# A Minibinder for Phosphomannomutase, Step by Step

The target is phosphomannomutase from a member of the Parcubacteria group, and the sequence used here may be one domain of it: MLPDKKIITFDVDGTLTPSKSSITPEMANLVKELMKQKMVVAISGARFEQFKNQFLPPFFDDDSMLPFIQNLKLLPTSGSQRFEYDKIKKEWELTDKEPLRKDIKEKAKKLLKEIINSGLYDIPSNPKGDIVEDRDTQITFSACGQLASIEDKRLWDPDKKKREKIKALLEPELPETSILINAYSSIDILPKGFNKAVGLMRLLNKMGLQKSDMIFVGDGLFPGGNDYSVYEAGFETIAVKGPEETAVIIKQWIS

The starting binder is a minibinder of 65 residues: MTFSQKLLVPMFVHDQTQKGNYDVARRFSDRAPYLSDERLDRLAARFEEYKATGDESFLGEARAV

Folding the sequences together gives this model.
Amino acid sequence: MLPDKKIITFDVDGTLTPSKSSITPEMANLVKELMKQKMVVAISGARFEQFKNQFLPPFFDDDSMLPFIQNLKLLPTSGSQRFEYDKIKKEWELTDKEPLRKDIKEKAKKLLKEIINSGLYDIPSNPKGDIVEDRDTQITFSACGQLASIEDKRLWDPDKKKREKIKALLEPELPETSILINAYSSIDILPKGFNKAVGLMRLLNKMGLQKSDMIFVGDGLFPGGNDYSVYEAGFETIAVKGPEETAVIIKQWIS
Amino acid sequence: MTFSQKLLVPMFVHDQTQKGNYDVARRFSDRAPYLSDERLDRLAARFEEYKATGDESFLGEARAV
Repeated sequence: MLPDKKIITFDVDGTLTPSKSSITPEMANLVKELMKQKMVVAISGARFEQFKNQFLPPFFDDDSMLPFIQNLKLLPTSGSQRFEYDKIKKEWELTDKEPLRKDIKEKAKKLLKEIINSGLYDIPSNPKGDIVEDRDTQITFSACGQLASIEDKRLWDPDKKKREKIKALLEPELPETSILINAYSSIDILPKGFNKAVGLMRLLNKMGLQKSDMIFVGDGLFPGGNDYSVYEAGFETIAVKGPEETAVIIKQWIS
Repeated sequence: MTFSQKLLVPMFVHDQTQKGNYDVARRFSDRAPYLSDERLDRLAARFEEYKATGDESFLGEARAV
């Protein structure tokens, strides 16, 4: 029995997918069934290119989904961007963006490089992939590099104390930003006041809807978790421990 | 206080702690918020020389804070 909601929103990593993995065929089929009846939002700290590579293919490789593709909306960079499918152009269009000024991004990159070069906080000297990424509306620091194994990422800062110290150094220097501790080894720098709840409210406002029209499913809905802002903002939420629990919920909804 | 000055404190404390100089590290950490910007700039320059050359001449000044 489907929830009495107009929009069903999912966090991606740890909710729809195993961490940093492509969506499985089984989960994709469950989401397809929801999309036939409800608007579905997928929100993540990742950039849009990651959605294109790890999330979207099962929906576009299946011609039966063409009538329903517009029922899926993507909120990369924790909702500071929104992508919607344009059936006429046959492409995903950036339809909303909270800009992060170029001078602020350059300052953030410079400060992060100074911290990396300081020798503090056990930041690895041999990272796998980029340590500092410009995601347009978000600067992301990935201490181990974005391509590092999950095991290596978990070892660097398991109690978040290193990232709390880095955040404390950055906050006074970047008053125009919000600085969020995310994932196992990452810090995201976003426009001031931005979090997942803000991105979701912007979508709701565009559609003329209220918080009560949306339900959010996520694995970070605890104090200090990356979804907690959604709970604090007063959205109805369902906490899950992983994609298996998400699948159970969706199966109950579509049965 | 500049960002480089803010990094001087944890960097010096880390360096001295790794060398076993715990009293020096603690004293510097306690005193640093009360130092003038001019003195912090001078200490930062001397610390950079120390890191580059191994010249420990700045330790006398750091202990005197």

All structures and binding outcomes below are computed, not measured, and no experiment has yet tested them.

## Helix 1 of the binder: positions 3, 14 and 6

Each step tries one or more changes on the best design so far, which is called the baseline. The first baseline is the starting binder. What happens when F3, near the beginning of its helix 1, becomes tyrosine, F3Y?

The F3Y design ranks lower, so the starting binder remains the baseline. Neither version gives a binding pose that the model trusts, so there are no reliable contacts to compare. F3Y adds a polar hydroxyl to an aromatic ring, but the structures cannot say whether that matters here.

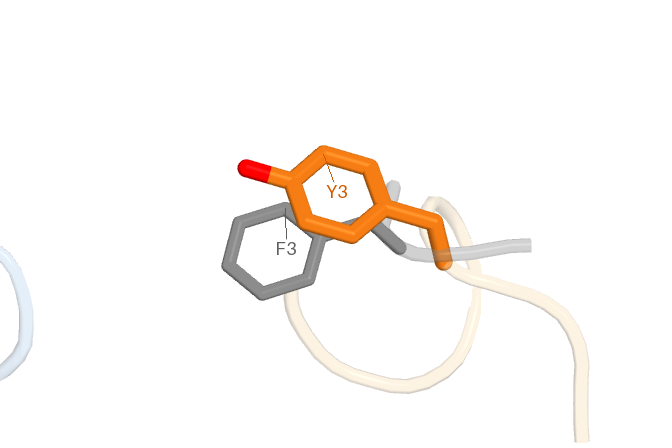
Close-up of F3Y, with the old binder laid onto the new pose, the old side chain in gray and the new one in orange; target residues would be blue, but none is close enough to be drawn. These views use one predicted model apiece and draw its polar contacts as dashes; only those that persist from model to model count as bonds in the text.

Farther along helix 1 sits H14. What does a much larger aromatic side chain do there, in H14W?

With H14W, predicted binding is improved, and this design becomes the baseline. The starting binder had no dependable pose, so the role of H14 is unknown. W14, by contrast, rests against Y121 and D122 in a loop of the target. A likely reason for the gain is that tryptophan's broad aromatic surface gives the binder more to press against this loop.

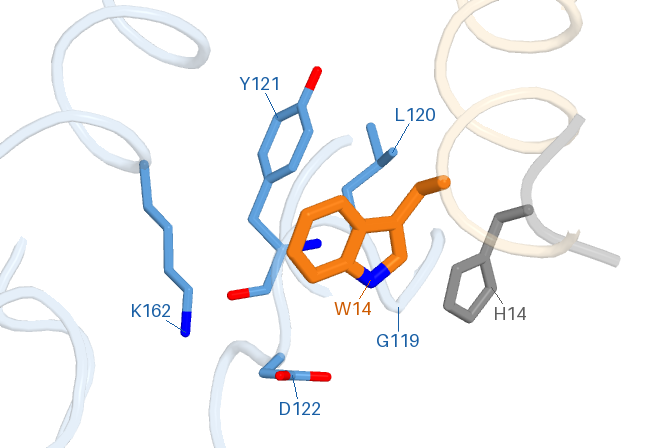
Close-up of H14W, with target residues G119, L120, Y121, D122 and K162 drawn.

Does position 14 need tryptophan in particular, or will a smaller aromatic ring do? The next change is W14F.

W14F is less likely to bind, by the model, and the baseline keeps W14. The phenylalanine still meets the target loop, touching L120 and Y121, but the contact with D122 is gone. Both side chains are aromatic, so the difference may lie in size: phenylalanine has less surface to offer.

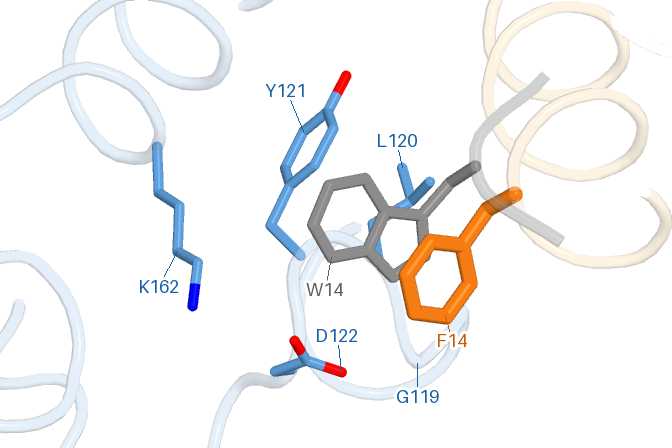
Close-up of W14F, with target residues G119, L120, Y121, D122 and K162 drawn.

K6 is also on helix 1, closer to its start. What if one positive side chain replaces another, as in K6R?

Predicted binding is essentially unchanged, and the baseline keeps K6. Lysine forms a salt bridge with the target's E173, and arginine forms one too. Nearby, the binder's S4 loses its hydrogen bond to the target's E114, and L7 no longer rests against that same residue. The kept charge pairing probably accounts for much of the similarity, though the contacts do not show how the small losses are offset.

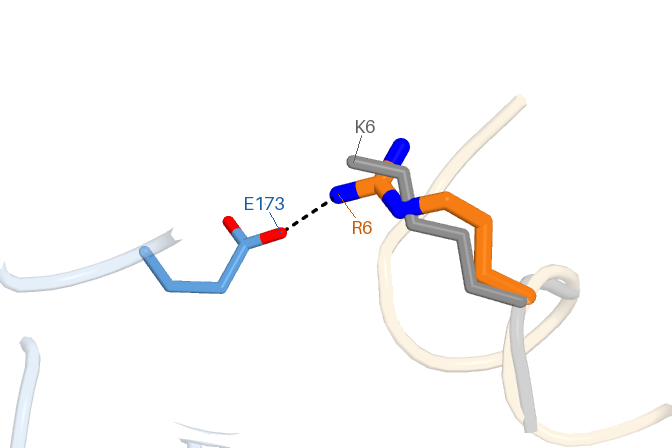
Close-up of K6R, with target residue E173 drawn.

## Helix 1 together with helix 3

Now three changes arrive together: K6G and L7M on helix 1, and K51F on helix 3. How does the combination fare?

The triple change ranks lower than the baseline, which stays as it was. In the baseline, K6 pairs with E173, L7 lies against E114, I115 and L169, and K51 makes only a slight contact with S118. In the variant the binder adopts a different pose. G6 makes a hydrogen bond through its own backbone to the target's K52, M7 sits against the target's K52, L56 and P57, and F51 has no lasting contact with the target. Glycine has no charged side chain to pair with E173, which may contribute, but with three changes and a shifted pose no single one can be blamed.

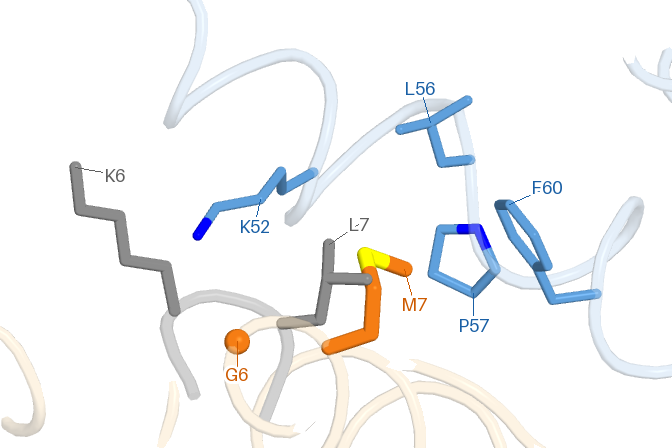
Close-up of L7M and K6G, with the old binder laid onto the new pose and target residues K52, L56, P57 and F60 drawn.

## Helix 1: positions 3, 4, 7 and 10

Back at position 3, with W14 now in the baseline, what does a flexible, nonpolar side chain do in F3M?

F3M is computed to be strongly unfavorable, and the baseline keeps F3. There, F3 nestles among L111, E114, I115, L169 and E173 of the target. With methionine, the model no longer settles on a trustworthy pose. Methionine is also nonpolar, so greasiness alone does not seem to be enough; the aromatic ring may matter.

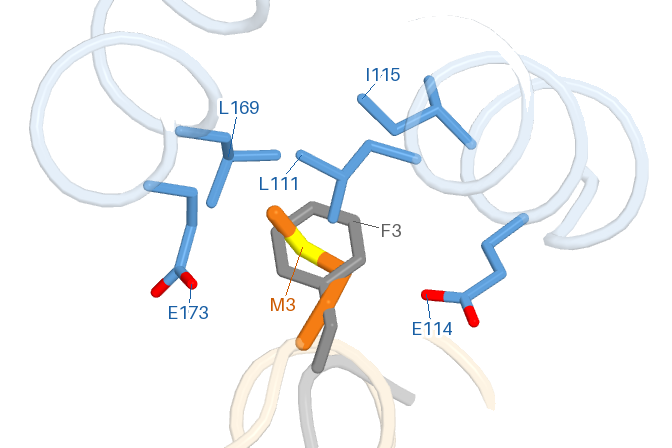
Close-up of F3M, with target residues L111, E114, I115, L169 and E173 drawn.

What if positive charge enters the middle of helix 1? This step combines L7K and P10R with Q18A.

The combination ranks far lower, and the baseline is kept. Before the changes, L7 rests on E114, I115 and L169, P10 touches L120, and Q18 has a minor contact with D122. Afterward, no pose is reliable enough to assign contacts. Placing charged side chains where L7 and P10 met nonpolar target residues is a plausible cause, but the step cannot separate their effects from each other or from that of Q18A.

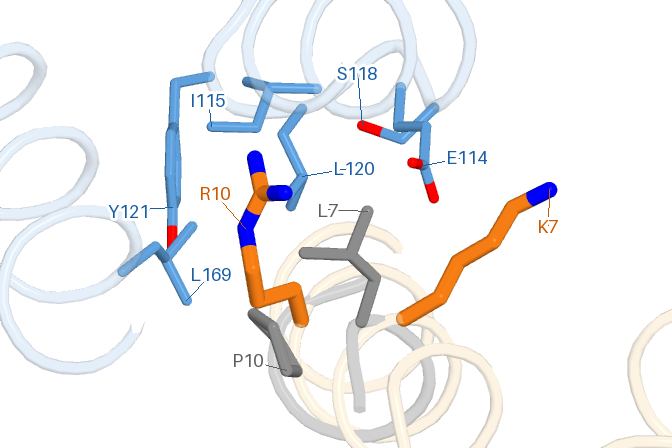
Close-up of P10R and L7K, with the variant laid onto the earlier design's pose and target residues E114, I115, S118, L120, Y121 and L169 drawn.

S4 faces the acidic residue E114 on the target. Does a long, positive side chain do anything different there, in S4K?

Predicted binding is about the same, and the baseline keeps S4. The serine makes hydrogen bonds to E114 through both its backbone and its side chain. In this model K4 has only a faint contact with E114 and forms no salt bridge, despite the opposite charges. The prediction seems tolerant of either residue, and the contacts do not explain why losing the hydrogen bonds costs so little.

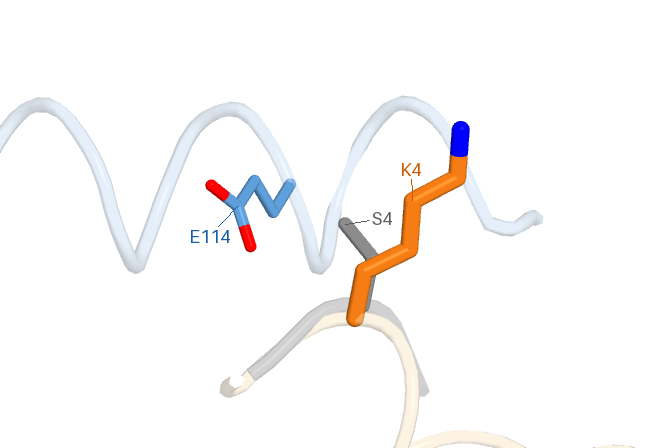
Close-up of S4K, with target residue E114 drawn.

Position 3 lies near two acidic target residues, E114 and E173. Could a positive side chain suit it, as in F3R?

F3R is much less likely to bind, by the model, so F3 stays in the baseline. The phenylalanine's contacts with L111, E114, I115, L169 and E173 give way to a model without a dependable pose. Arginine might have paired with the glutamates, but it is charged, and probably a poor match for the nonpolar L111, I115 and L169.

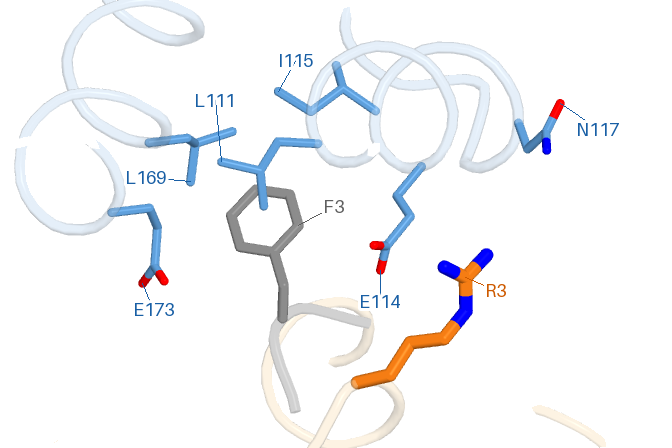
Close-up of F3R, with the variant laid onto the earlier design's pose and target residues L111, E114, I115, N117, L169 and E173 drawn.

F3Y was the opening change, tried on the starting binder. What does it do on the present baseline, which carries W14?

Here F3Y ranks far lower, and the baseline is unchanged. F3 again gives up its place among L111, E114, I115, L169 and E173, and the variant has no pose to rely on. Tyrosine keeps the aromatic ring, so the added polar hydroxyl is the likely problem in these mostly nonpolar surroundings.

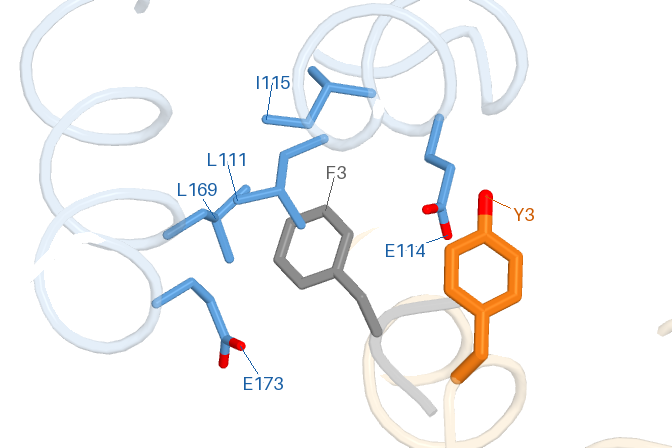
Close-up of F3Y on the W14 baseline, with the variant laid onto the earlier design's pose and target residues L111, E114, I115, L169 and E173 drawn.

P10 is on helix 1, between L7 and W14. What happens when it becomes another small nonpolar residue, in P10V?

P10V is computed to be unfavorable, and P10 stays in the baseline. The proline touches L120; the valine touches both L120 and Y121. Elsewhere, however, the binder's L7 loses its contact with L169. That loss may outweigh the local gain, though the contacts alone cannot settle it.

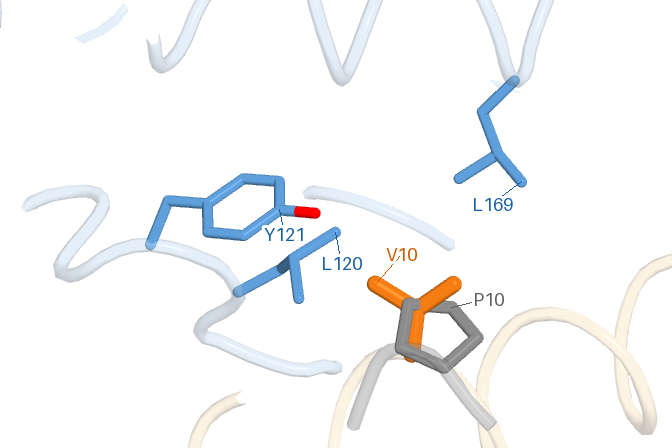
Close-up of P10V, with target residues L120, Y121 and L169 drawn.

What if S4K and K6R are combined with a larger nonpolar residue at position 10, P10L?

The three changes together are more likely to bind, by the model, and the new baseline carries K4, R6 and L10. K4 now forms a salt bridge with E114, where S4 made hydrogen bonds. R6 keeps the salt bridge with E173 that K6 had, and adds contact with L169 and a hydrogen bond to that residue's backbone. L10 reaches L120, K165 and L169, whereas P10 touched only L120. Nearby, L7 gains S118 and loses E114. S4K and K6R each left the prediction about level when tried alone, so P10L or the combination may supply the gain, but P10L is never tested by itself.

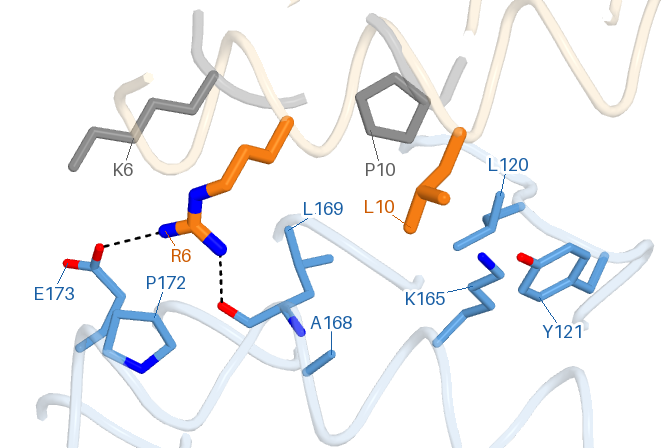
Close-up of P10L and K6R, with target residues L120, Y121, K165, A168, L169, P172 and E173 drawn.

## Helices 3 and 4, away from the contact surface

T53 is on helix 3 and has no lasting contact with the target. Does trimming it to serine, T53S, make any difference?

T53S ranks higher, and S53 joins the baseline. Neither the threonine nor the serine holds on to any target residue, so the contacts offer no explanation for the improvement.

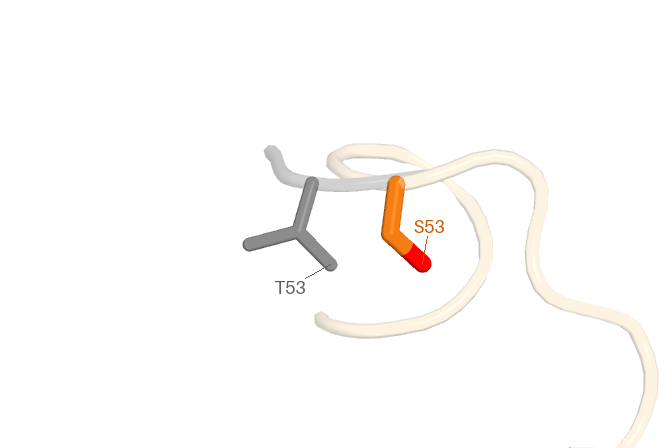
Close-up of T53S, with no target residue close enough to be drawn.

On helix 4, S57 is also clear of the target. What does removing its hydroxyl do, in S57A?

Predicted binding stays level, and the baseline keeps S57. Neither residue makes a lasting contact with the target, which is consistent with the lack of effect.

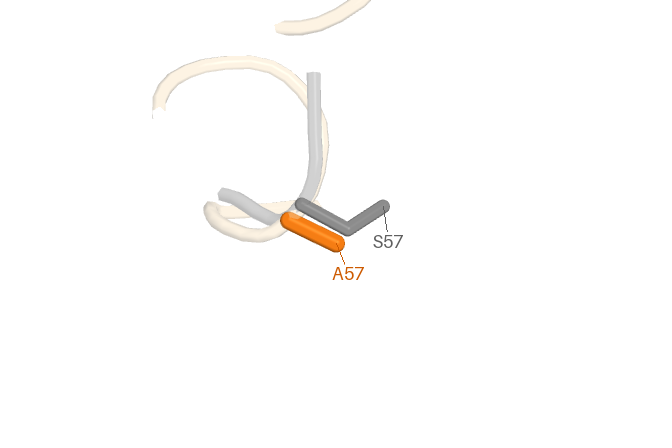
Close-up of S57A, with no target residue close enough to be drawn.

## Helix 1 and helix 3 again: positions 6, 10 and 51

Can nonpolar side chains take over on helix 1? This step joins R6I and L10V with K51H on helix 3.

The combination ranks far lower, and the baseline stands. In that baseline, R6 has its salt bridge with E173, its hydrogen bond to the backbone of L169, and contact with L169 and P172. L10 lies against L120, K165 and L169, while K51 only grazes S118. None of these contacts can be assigned in the variant, whose pose is not dependable. Isoleucine cannot pair with E173, which may be part of the reason, but the three effects remain tangled.

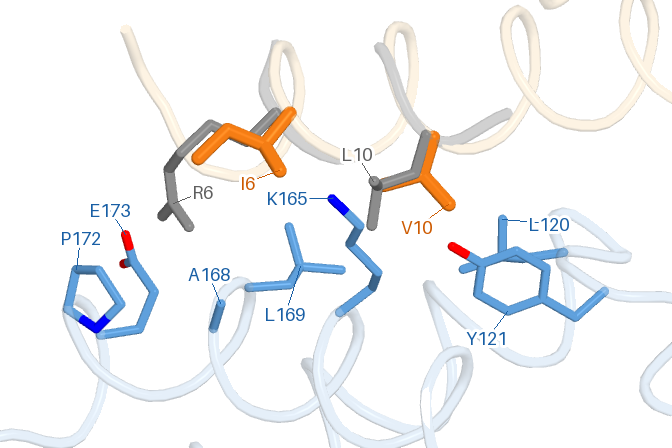
Close-up of R6I and L10V, with the variant laid onto the earlier design's pose and target residues L120, Y121, K165, A168, L169, P172 and E173 drawn.

What about position 6 by itself, with a large aromatic residue in R6Y?

R6Y is computed to be highly unfavorable, and R6 remains in the baseline. The arginine's salt bridge with E173, its hydrogen bond to the backbone of L169 and its contact with L169 and P172 are replaced by no trustworthy pose. Tyrosine has size but no positive charge, so the missing charge is a reasonable suspect.

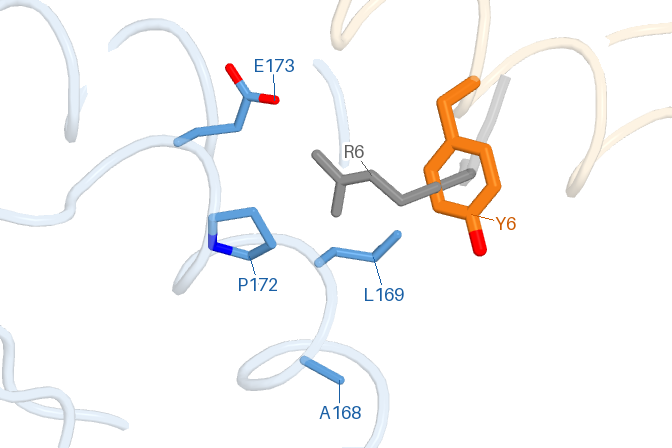
Close-up of R6Y, with target residues A168, L169, P172 and E173 drawn.

## Helix 2: position 29

S29 lies on helix 2 and makes no lasting contact with the target. What does a negative side chain do there, in S29E?

With S29E, predicted binding is improved, and the change is carried forward. E29 forms a salt bridge with the target's K165, a residue S29 did not engage. The new pairing of opposite charges probably helps.

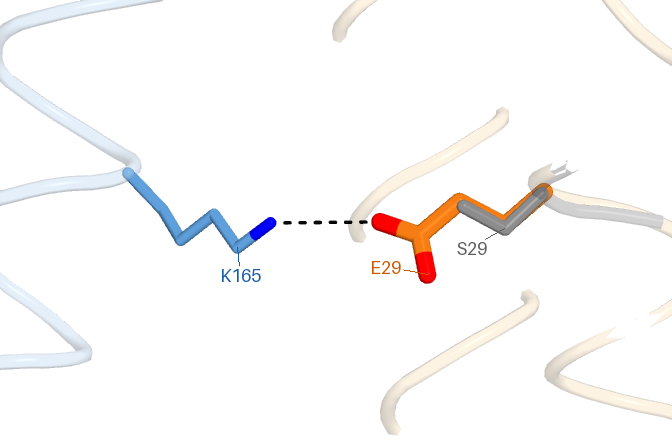
Close-up of S29E, with target residue K165 drawn.

## The whole interface

The design with E29 is the overall best. It ranks far higher than the starting binder, and the model is confident in its computed interface: MTFKQRLLVLMFVWDQTQKGNYDVARRFEDRAPYLSDERLDRLAARFEEYKASGDESFLGEARAV

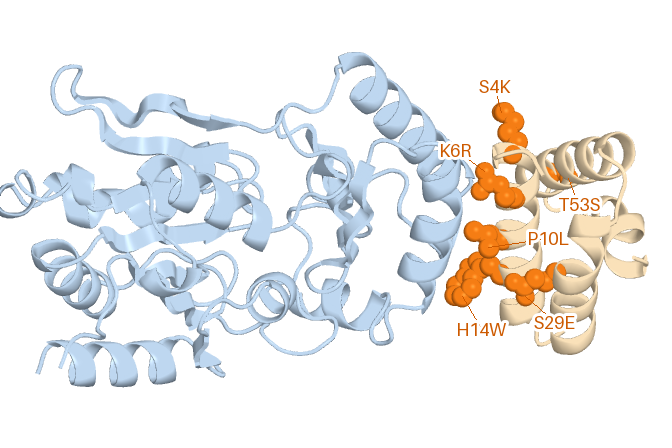
The whole final complex, with the target in pale blue, the binder in pale orange and the side chains that differ from the start as orange spheres.

## What this target wants from a binder

The predictions favor a binder whose helix 1 lies along a mostly nonpolar patch of the target, with charged side chains meeting charged partners around it.

Position 3 calls for phenylalanine. Methionine, arginine and tyrosine all rank far lower on the W14 baseline, which suggests a need for a side chain both aromatic and nonpolar. Position 14 favors tryptophan over histidine and phenylalanine; in the final model it meets Y121 and K162.

Position 6 needs a positive charge to pair with E173. Lysine and arginine rank about level when swapped alone, while tyrosine fares much worse. Glycine and isoleucine also appear in designs that rank lower, though only alongside other changes.

Positions 7 and 10 appear to suit leucine. L7 meets S118 and L169, and L10 meets L120, K165 and L169. The evidence is softer here: L7 is changed only in combinations, and L10 arrives with two other changes. Valine at position 10 ranks below proline when tested alone. Charge at these two positions is best avoided, although that advice rests on a single combined step.

Position 29 favors glutamate, which can pair with K165. Position 4 accepts serine or lysine. K51, on helix 3, forms a hydrogen bond to the backbone of S118 in the final model, but its replacements are never tested alone, so its importance stays open.

Away from the interface, S53 comes with a better prediction that the contacts do not explain. It is worth keeping in this design, but it is not a rule to carry to others.